# Substitutions in a minibinder against an Acinetobacter DUF3887 protein

The starting design is a strand-rich, 88-residue minibinder with no reliably predicted position on its target, a DUF3887 domain-containing protein from Acinetobacter. Every structure and outcome here reflects a model's prediction, not an experiment.

Target: MQLKLWMGLSVLALAGCDQLGQKAMDAIPNPSPQQEQVAQAAYDNLRDGEFEQFLNHLEPELKSHFQDNQKVMKRFAKVIPKDEYKSRTLMTKSIETGSNQPGQYKISYEYAYPKNLVQYDVSFDQPGGSSKIRNLNIQVFGE

Starting design: DENDVLEVFVEVIEDGILRATIRVYDEDDEDPDNAEYYRARNVFTVNADGREVANFFMRVREYDVMIRVELDEDDEITSVQVRIRRRQ

This is the structural model for those sequences.
């Protein structure tokens, strides 16, 4: 497998094909109903530009980050499709450990739209714990 | 498969928003009509050291492609890191 990168800079990256089995993902609990509700509400708040409501879903450190970087919330609002999504699916679950930070419970949702797929990553402290969001990210796939 | 070529293109399309495009074709078949294209958009966030960073995770055929893009304070791309893993 060959990888070529184009960005006005020629960067050659050789791909290592490393498949780490994720059989342990089946042992990771689903988000609690409260965590699920908060994850969905925060996504909807960003989509609709309801930034004050969005901020109220966040752990204090993340809240302060967005308050100090309000343009990032506007950028998320720009990339989220305004169409009605057709489906919303939990795709992955993981517990991240081994960094200099406390572990995180990270979940990824897929929102399917007529012409796009959106991956919405959101993390909490632990499964079944606080429903305040510790981190999040949004990627839009599609034509 | 082992003969796939993945070309990764990253560009800033407007203030704070990036697009990643992955063009996939067979090493032995460079006909542009046979290539597949995968696209994603993402926003930059500010990481703990004050740099703007975008992370892409793209599912391309049997591969998971992870792209980390760093910007300087003038929104110019300074680093692109690509990791590719084959799904089981």
């Amino acid at each position: 497998m060959q990888l070529k990168l184009w960005m006005g800079l020629s960067v050659l990256a050789l791909a290592g094909c490393d498949q780490l089995g994720q059989k342990a993902m089946d042992a990771i609990p689903n988000p609690s109903p409260q965590q699920e509700q908060v994850a969905q509400a925060a996504y909807d708040n960003l989509r609709d530009g309801e930034f004050e409501q969005f901020l109220n879903h966040l752990e204090p450190e993340l809240k302060s980050h967005f308050q100090d970087n309000q343009k990032v919330m506007k950028r998320f609002a720009k990339v989220i499709p305004k169409d009605e999504y057709k489906s919303r699916t939990l795709m992955t679950k993981s517990i991240e450990t081994g960094s200099n930070q406390p572990g995180q419970y990270k979940i990824s949702y897929e929102y399917a739209y007529p012409k796009n797929l959106v991956q919405y990553d959101v993390s909490f402290d632990q499964p079944g714990g606080s429903s305040k969001i510790r981190n999040l990210n949004i990627q839009v796939f599609g034509e | 498969d082992e003969n796939d070529v993945l070309e990764v293109f990253v560009e800033v399309i407007e203030d704070g928003i990036l697009r990643a495009t992955i063009r996939v074709y067979d090493e032995d078949d460079e006909d542009p009509d046979n290539a597949e294209y995968y696209r994603a958009r993402n926003v930059f966030t500010v990481n703990a050291d004050g740099r703007e960073v975008a992370n892409f995770f793209m599912r391309v055929r049997e591969y998971d492609v992870m792209i980390r893009v760093e910007l300087d304070e003038d929104d110019e791309i300074t680093s692109v890191q690509v990791r590719i893993r084959r799904r089981q």

Each variant is compared with the parent sequence, the best design so far. Residues belong to the binder unless marked as the target's.

## D4->L + L6->V + N42->R

D4 and L6 lie in strand 1 and N42 in strand 3, with no assignable contacts. The variant is computed to be unfavorable. Its placement is also uncertain, so contacts cannot explain why.

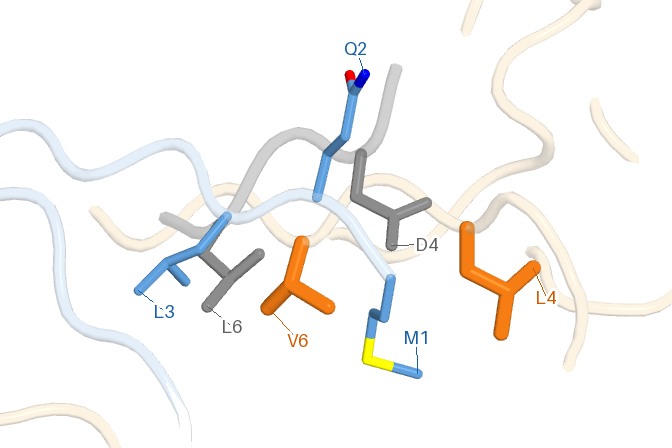
L6->V and D4->L (old side chains gray, new orange) with target M1, Q2 and L3 (blue). Dashes in these pictures mark polar contacts in a single prediction; the description keeps to bonds found in a majority of the models.

## V46->P + F57->R

V46 in strand 4 and F57 in strand 5 likewise have no defined partners. This variant is predicted to bind much more tightly and becomes the parent sequence.

The binder now docks, with P46 against target N69 and R57 making a backbone hydrogen bond to target Q139. Proline may stiffen the backbone helpfully, and arginine may suit polar surroundings better than phenylalanine, but their contributions cannot be separated.

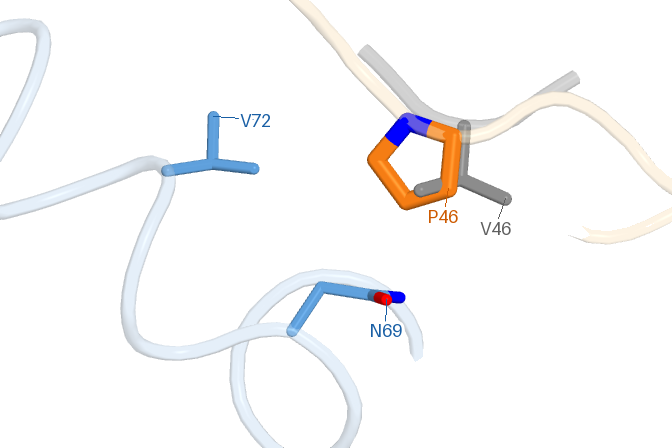
V46->P with target N69 and V72, overlaid in the new pose.

## D4->L + N42->A + P46->I

D4 has no stable partner, N42 grazes target N137, I138 and Q139, and P46 rests on target N69. Predicted binding is much weaker.

The binder shifts: I46 reaches target H65 as well as N69, while L4 and L6 pair backbones with target Q2 and K4. Losing proline's rigidity may outweigh these added contacts.

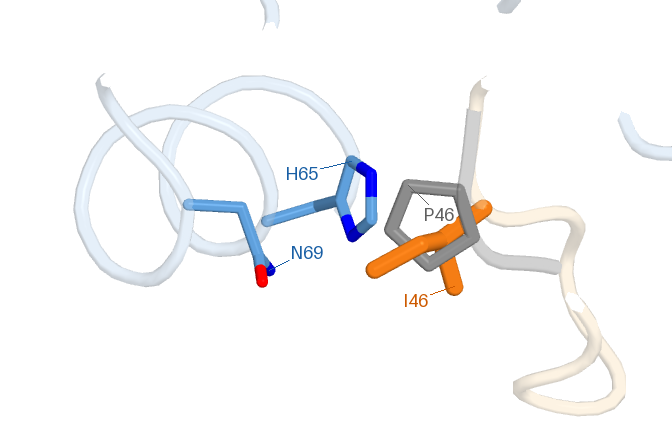
P46->I with target H65 and N69, overlaid in the new pose.

## Y37->E + P46->V

Y37 in strand 3 makes no lasting contact, whereas P46 meets target N69. The pair is computed to be strongly unfavorable.

E37 stays unengaged, V46 moves to target H65, and F44 and E52 both lose their bonds to target R75. This again suggests that proline positions the binder better than a branched side chain.

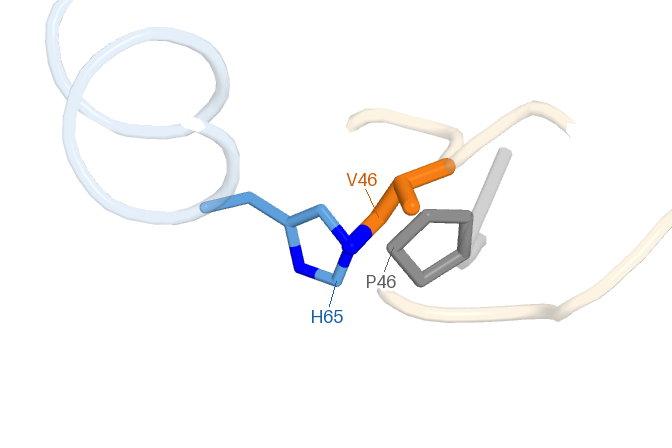
P46->V with target H65, overlaid in the new pose.

## E2->D + M58->L

Loop residue E2 brushes target M1, and M58 in strand 5 brushes target F141. Predicted binding is essentially unchanged, so the parent sequence stays.

In a shifted pose, D2 grazes target W6 and L58 still skims target F141. Conservative substitutions at such light contacts plausibly matter little.

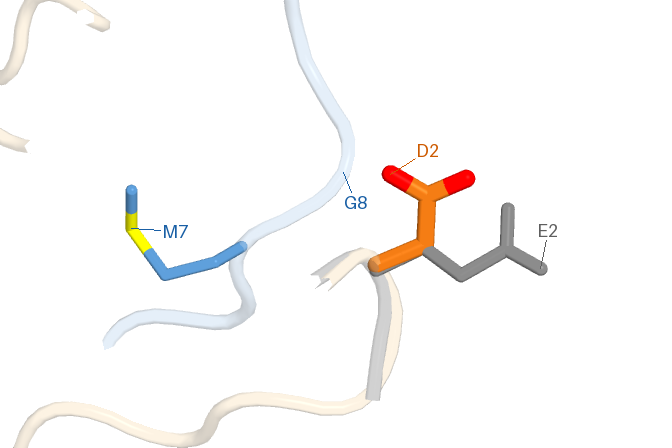
E2->D with target M7 and G8, overlaid in the new pose.

## D15->N + R41->K + E52->D

Loop residue D15 lightly touches target R75, with which E52 in strand 5 forms a salt bridge. R41 in strand 3 packs against target V140 and pairs with its backbone. The variant is predicted to bind more weakly.

K41 keeps only the backbone pairing, D52 keeps the bridge, and N15 gains a backbone hydrogen bond to target R75. Less negative charge near that arginine, a shorter bridging side chain or reduced packing could be responsible.

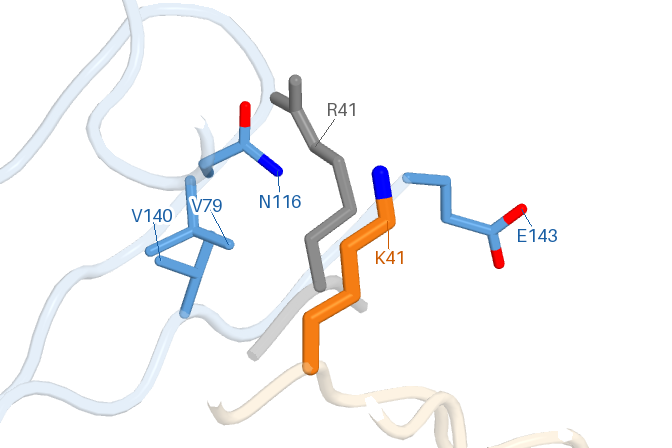
R41->K with target V79, N116, V140 and E143.

## D4->E + V43->Y

D4 is unengaged, while V43 in strand 3 nestles against R75, F76 and V79 on a target helix. The result is computed to be highly unfavorable.

No dependable docking remains. Tyrosine is probably too large for a site that fits valine, although D4->E may contribute.

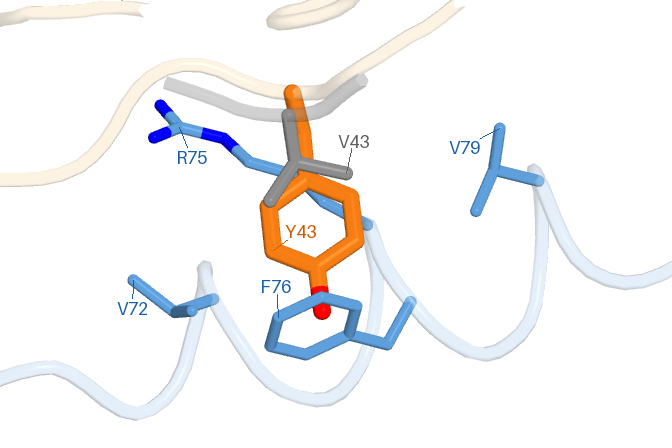
V43->Y with target V72, R75, F76 and V79, overlaid in the parent's pose.

## A40->K + E52->A

A40 in strand 3 lies against target F141, and E52 pairs with the charge of target R75. Binding is predicted to be far weaker.

Placement becomes uncertain. Crowding a long, charged lysine against the aromatic ring could explain this, as could deleting the salt bridge.

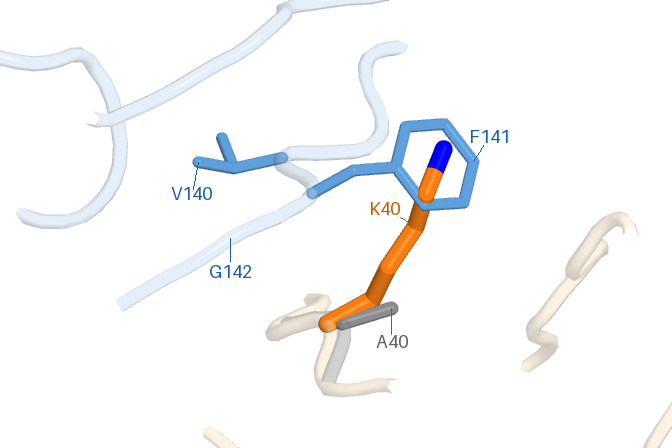
A40->K with target V140, F141 and G142, overlaid in the parent's pose.

## F44->W + F56->M

Loop residue F44 makes a backbone hydrogen bond to target R75, and F56 in strand 5 skims target Q139. These substitutions are computed to be very unfavorable.

W44 now packs against target R75 and M56 against target Q139. The shifted binder gains other contacts but loses E52's salt bridge, perhaps because the larger ring disturbs the arrangement around the arginine.

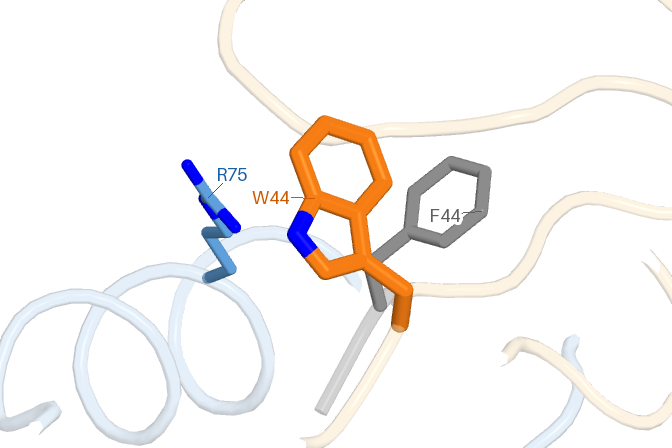
F44->W with target R75, overlaid in the new pose.

## R39->S + P46->V + I84->M

R39 in strand 3 pairs backbones with target G142 and forms a salt bridge with target E143. P46 contacts target N69, and I84 in strand 7 has no steady partner. The variant is predicted to bind much more weakly.

S39 merely grazes target F141, V46 moves to target H65, and M84 brushes target W6 and L14. Losing R39's anchoring and the proline probably both hurt.

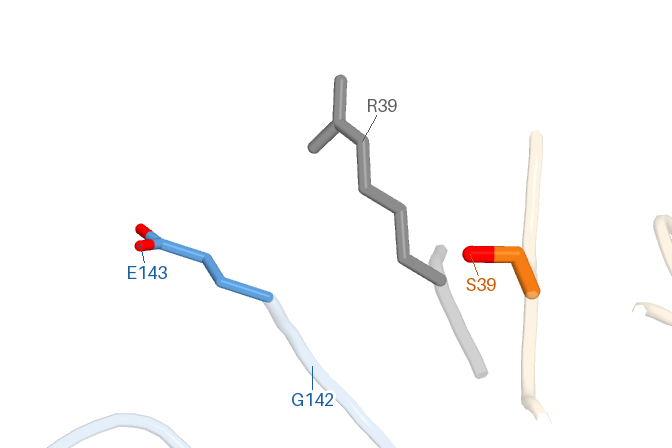
R39->S with target G142 and E143.

## D4->L + N42->Q + R57->K

D4 lacks a partner, N42 skims the target strand around Q139, and R57 hydrogen-bonds to that glutamine. The combination is computed to be unfavorable.

Q42 packs against target Q139, but K57 loses the hydrogen bond, and the contacts of F44, P46 and E52 disappear. The longer glutamine may gain local packing by displacing the binder.

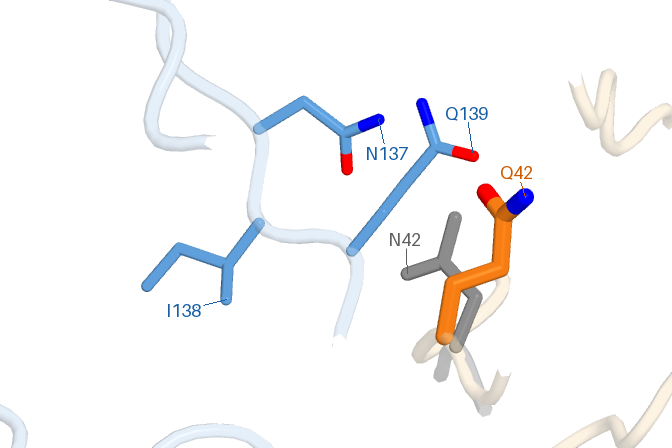
N42->Q with target N137, I138 and Q139.

## I17->E + R85->V

I17 in strand 2 leans on target K78 and V79, while R85 in strand 7 has no consistent contact. Much weaker binding is predicted.

E17 only brushes target V79, and V85 stays unengaged. Although D15 gains bonds to target R75 and K78, glutamate probably cannot replace isoleucine's nonpolar packing.

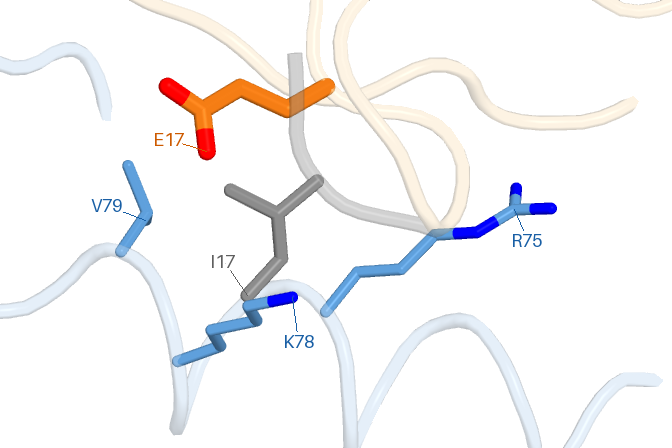
I17->E with target R75, K78 and V79.

## G16->Q + R39->M + F44->Y

Loop residue G16 grazes target R75, F44 hydrogen-bonds to it, and R39 holds target G142 and E143. This set is computed to be strongly unfavorable.

The binder has no clear placement. Methionine cannot form R39's salt bridge, and replacing glycine may strain the loop, but no single cause is isolated.

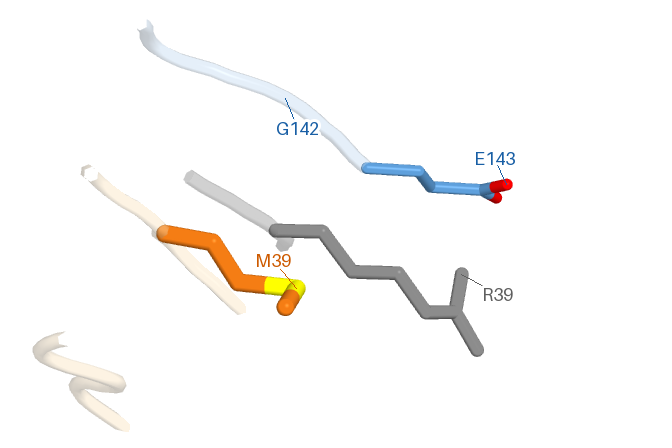
R39->M with target G142 and E143.

## A40->Q + F44->D

A40 contacts target F141, and F44 bonds to target R75. The variant is predicted to bind far more weakly.

Docking again becomes unreliable. Both larger replacements for A40 accompany this result, suggesting limited room, though losing F44's ring may also matter.

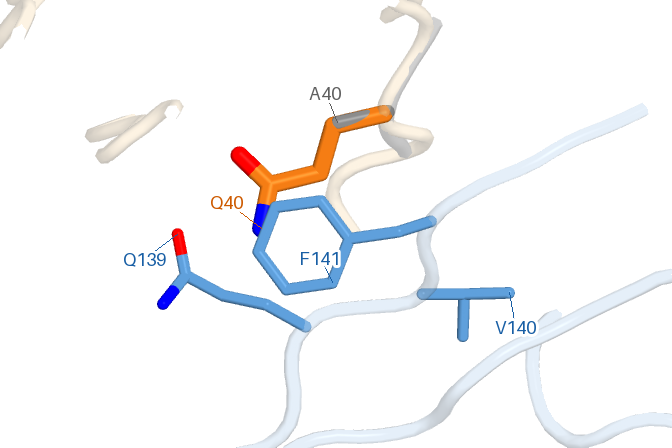
A40->Q with target Q139, V140 and F141, overlaid in the parent's pose.

## L6->D + R41->H + V43->M

L6 brushes target K4, R41 pairs with target V140, and V43 sits against the target helix. The computed effect is highly unfavorable.

No trustworthy pose emerges. Methionine, like tyrosine, may overfill V43's site, while aspartate and histidine could disturb their strands.

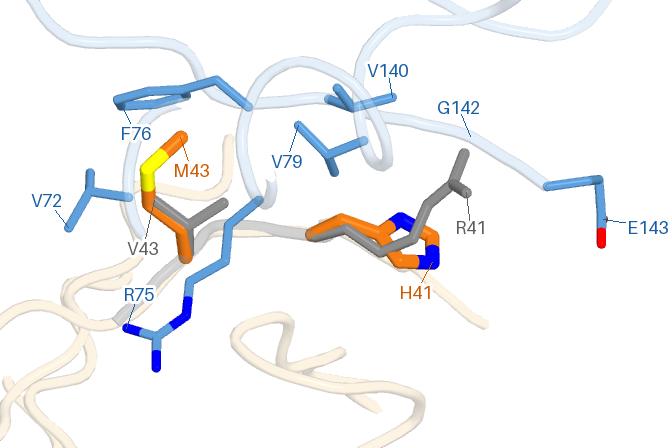
V43->M and R41->H with target R75, F76, V79 and V140, overlaid in the parent's pose.

## R41->K + R57->K

R41 and R57 make backbone hydrogen bonds to target V140 and Q139, respectively. Predicted binding is about the same, and the parent sequence is retained.

Both lysines keep these bonds, plausibly because backbone bonding tolerates similar side chains. The earlier losses involving these lysines therefore probably depend on the accompanying substitutions.

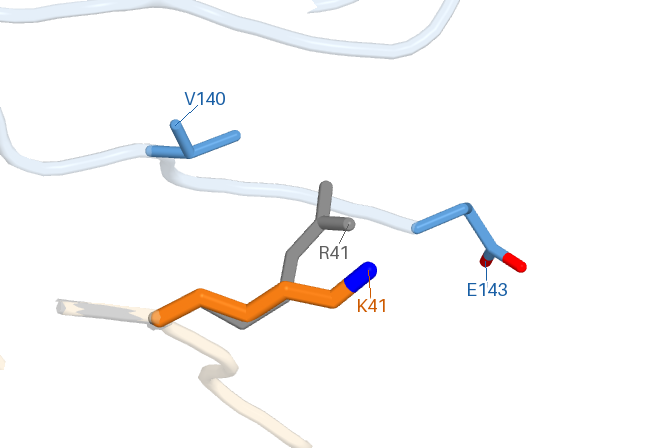
R41->K with target V140 and E143, overlaid in the new pose.

## L6->F + F9->E + D15->E

L6 and D15 lightly touch target K4 and R75, respectively, while F9 in strand 1 has no stable partner. The variant is predicted to bind more tightly and becomes the parent sequence.

In a shifted pose, F6 packs against target M1 and L3 and pairs backbones with target K4. E15 forms a salt bridge with target R75, and E9 remains unengaged. Elsewhere, E7 meets target W6 and E14 bridges to target K78. A broader hydrophobic surface and a longer acidic side chain may both help, though neither is tested alone.

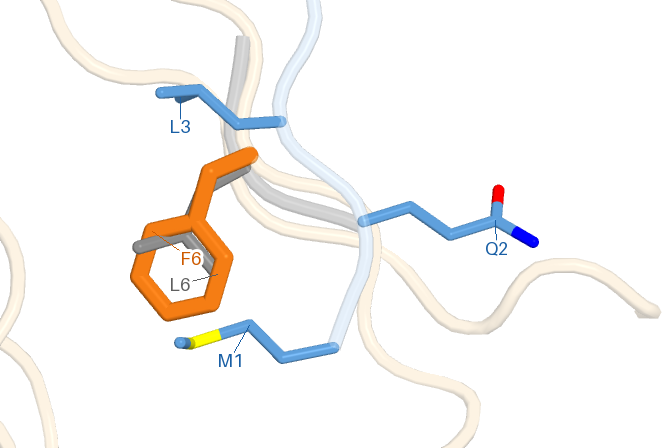
L6->F with target M1, Q2 and L3, overlaid in the new pose.

## L6->F + F9->E + D15->E + V46->P + F57->R

The best design carries these five substitutions, docks confidently and is predicted to bind much more tightly than the start.

Final design: DENDVFEVEVEVIEEGILRATIRVYDEDDEDPDNAEYYRARNVFTPNADGREVANFRMRVREYDVMIRVELDEDDEITSVQVRIRRRQ

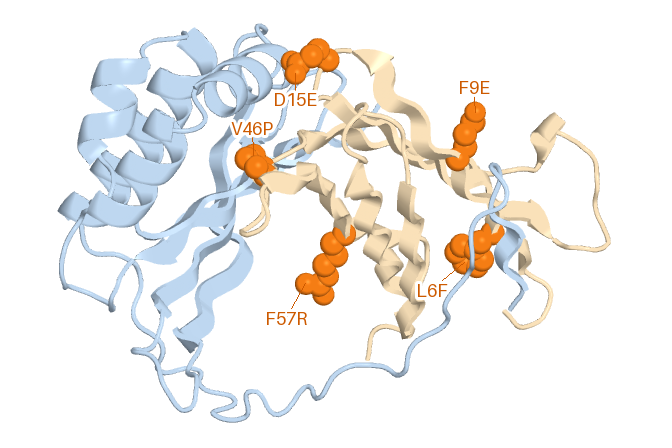
The final complex, with the target pale blue, the binder pale orange and substituted side chains as orange spheres.

## What this target wants

The predictions favor a binder whose strand 3 pairs with the target's C-terminal segment: R39 beside target G142 and E143, small A40 against target F141, and arginine or lysine at 41 beside target V140. Either basic residue also serves at 57, near target Q139.

Along the target helix, they favor compact V43 and nonpolar I17, with glutamates at 15 and 52 for target R75 and at 14 for target K78. Proline at 46 meets target N69, and phenylalanine at 6 covers target M1 and L3.

Since substitutions come in groups, individual preferences remain inferences. The predictions disfavor enlarging 40 or 43, charging 17, replacing R39, F44 or P46, and losing E52's salt bridge, even when new contacts appear elsewhere.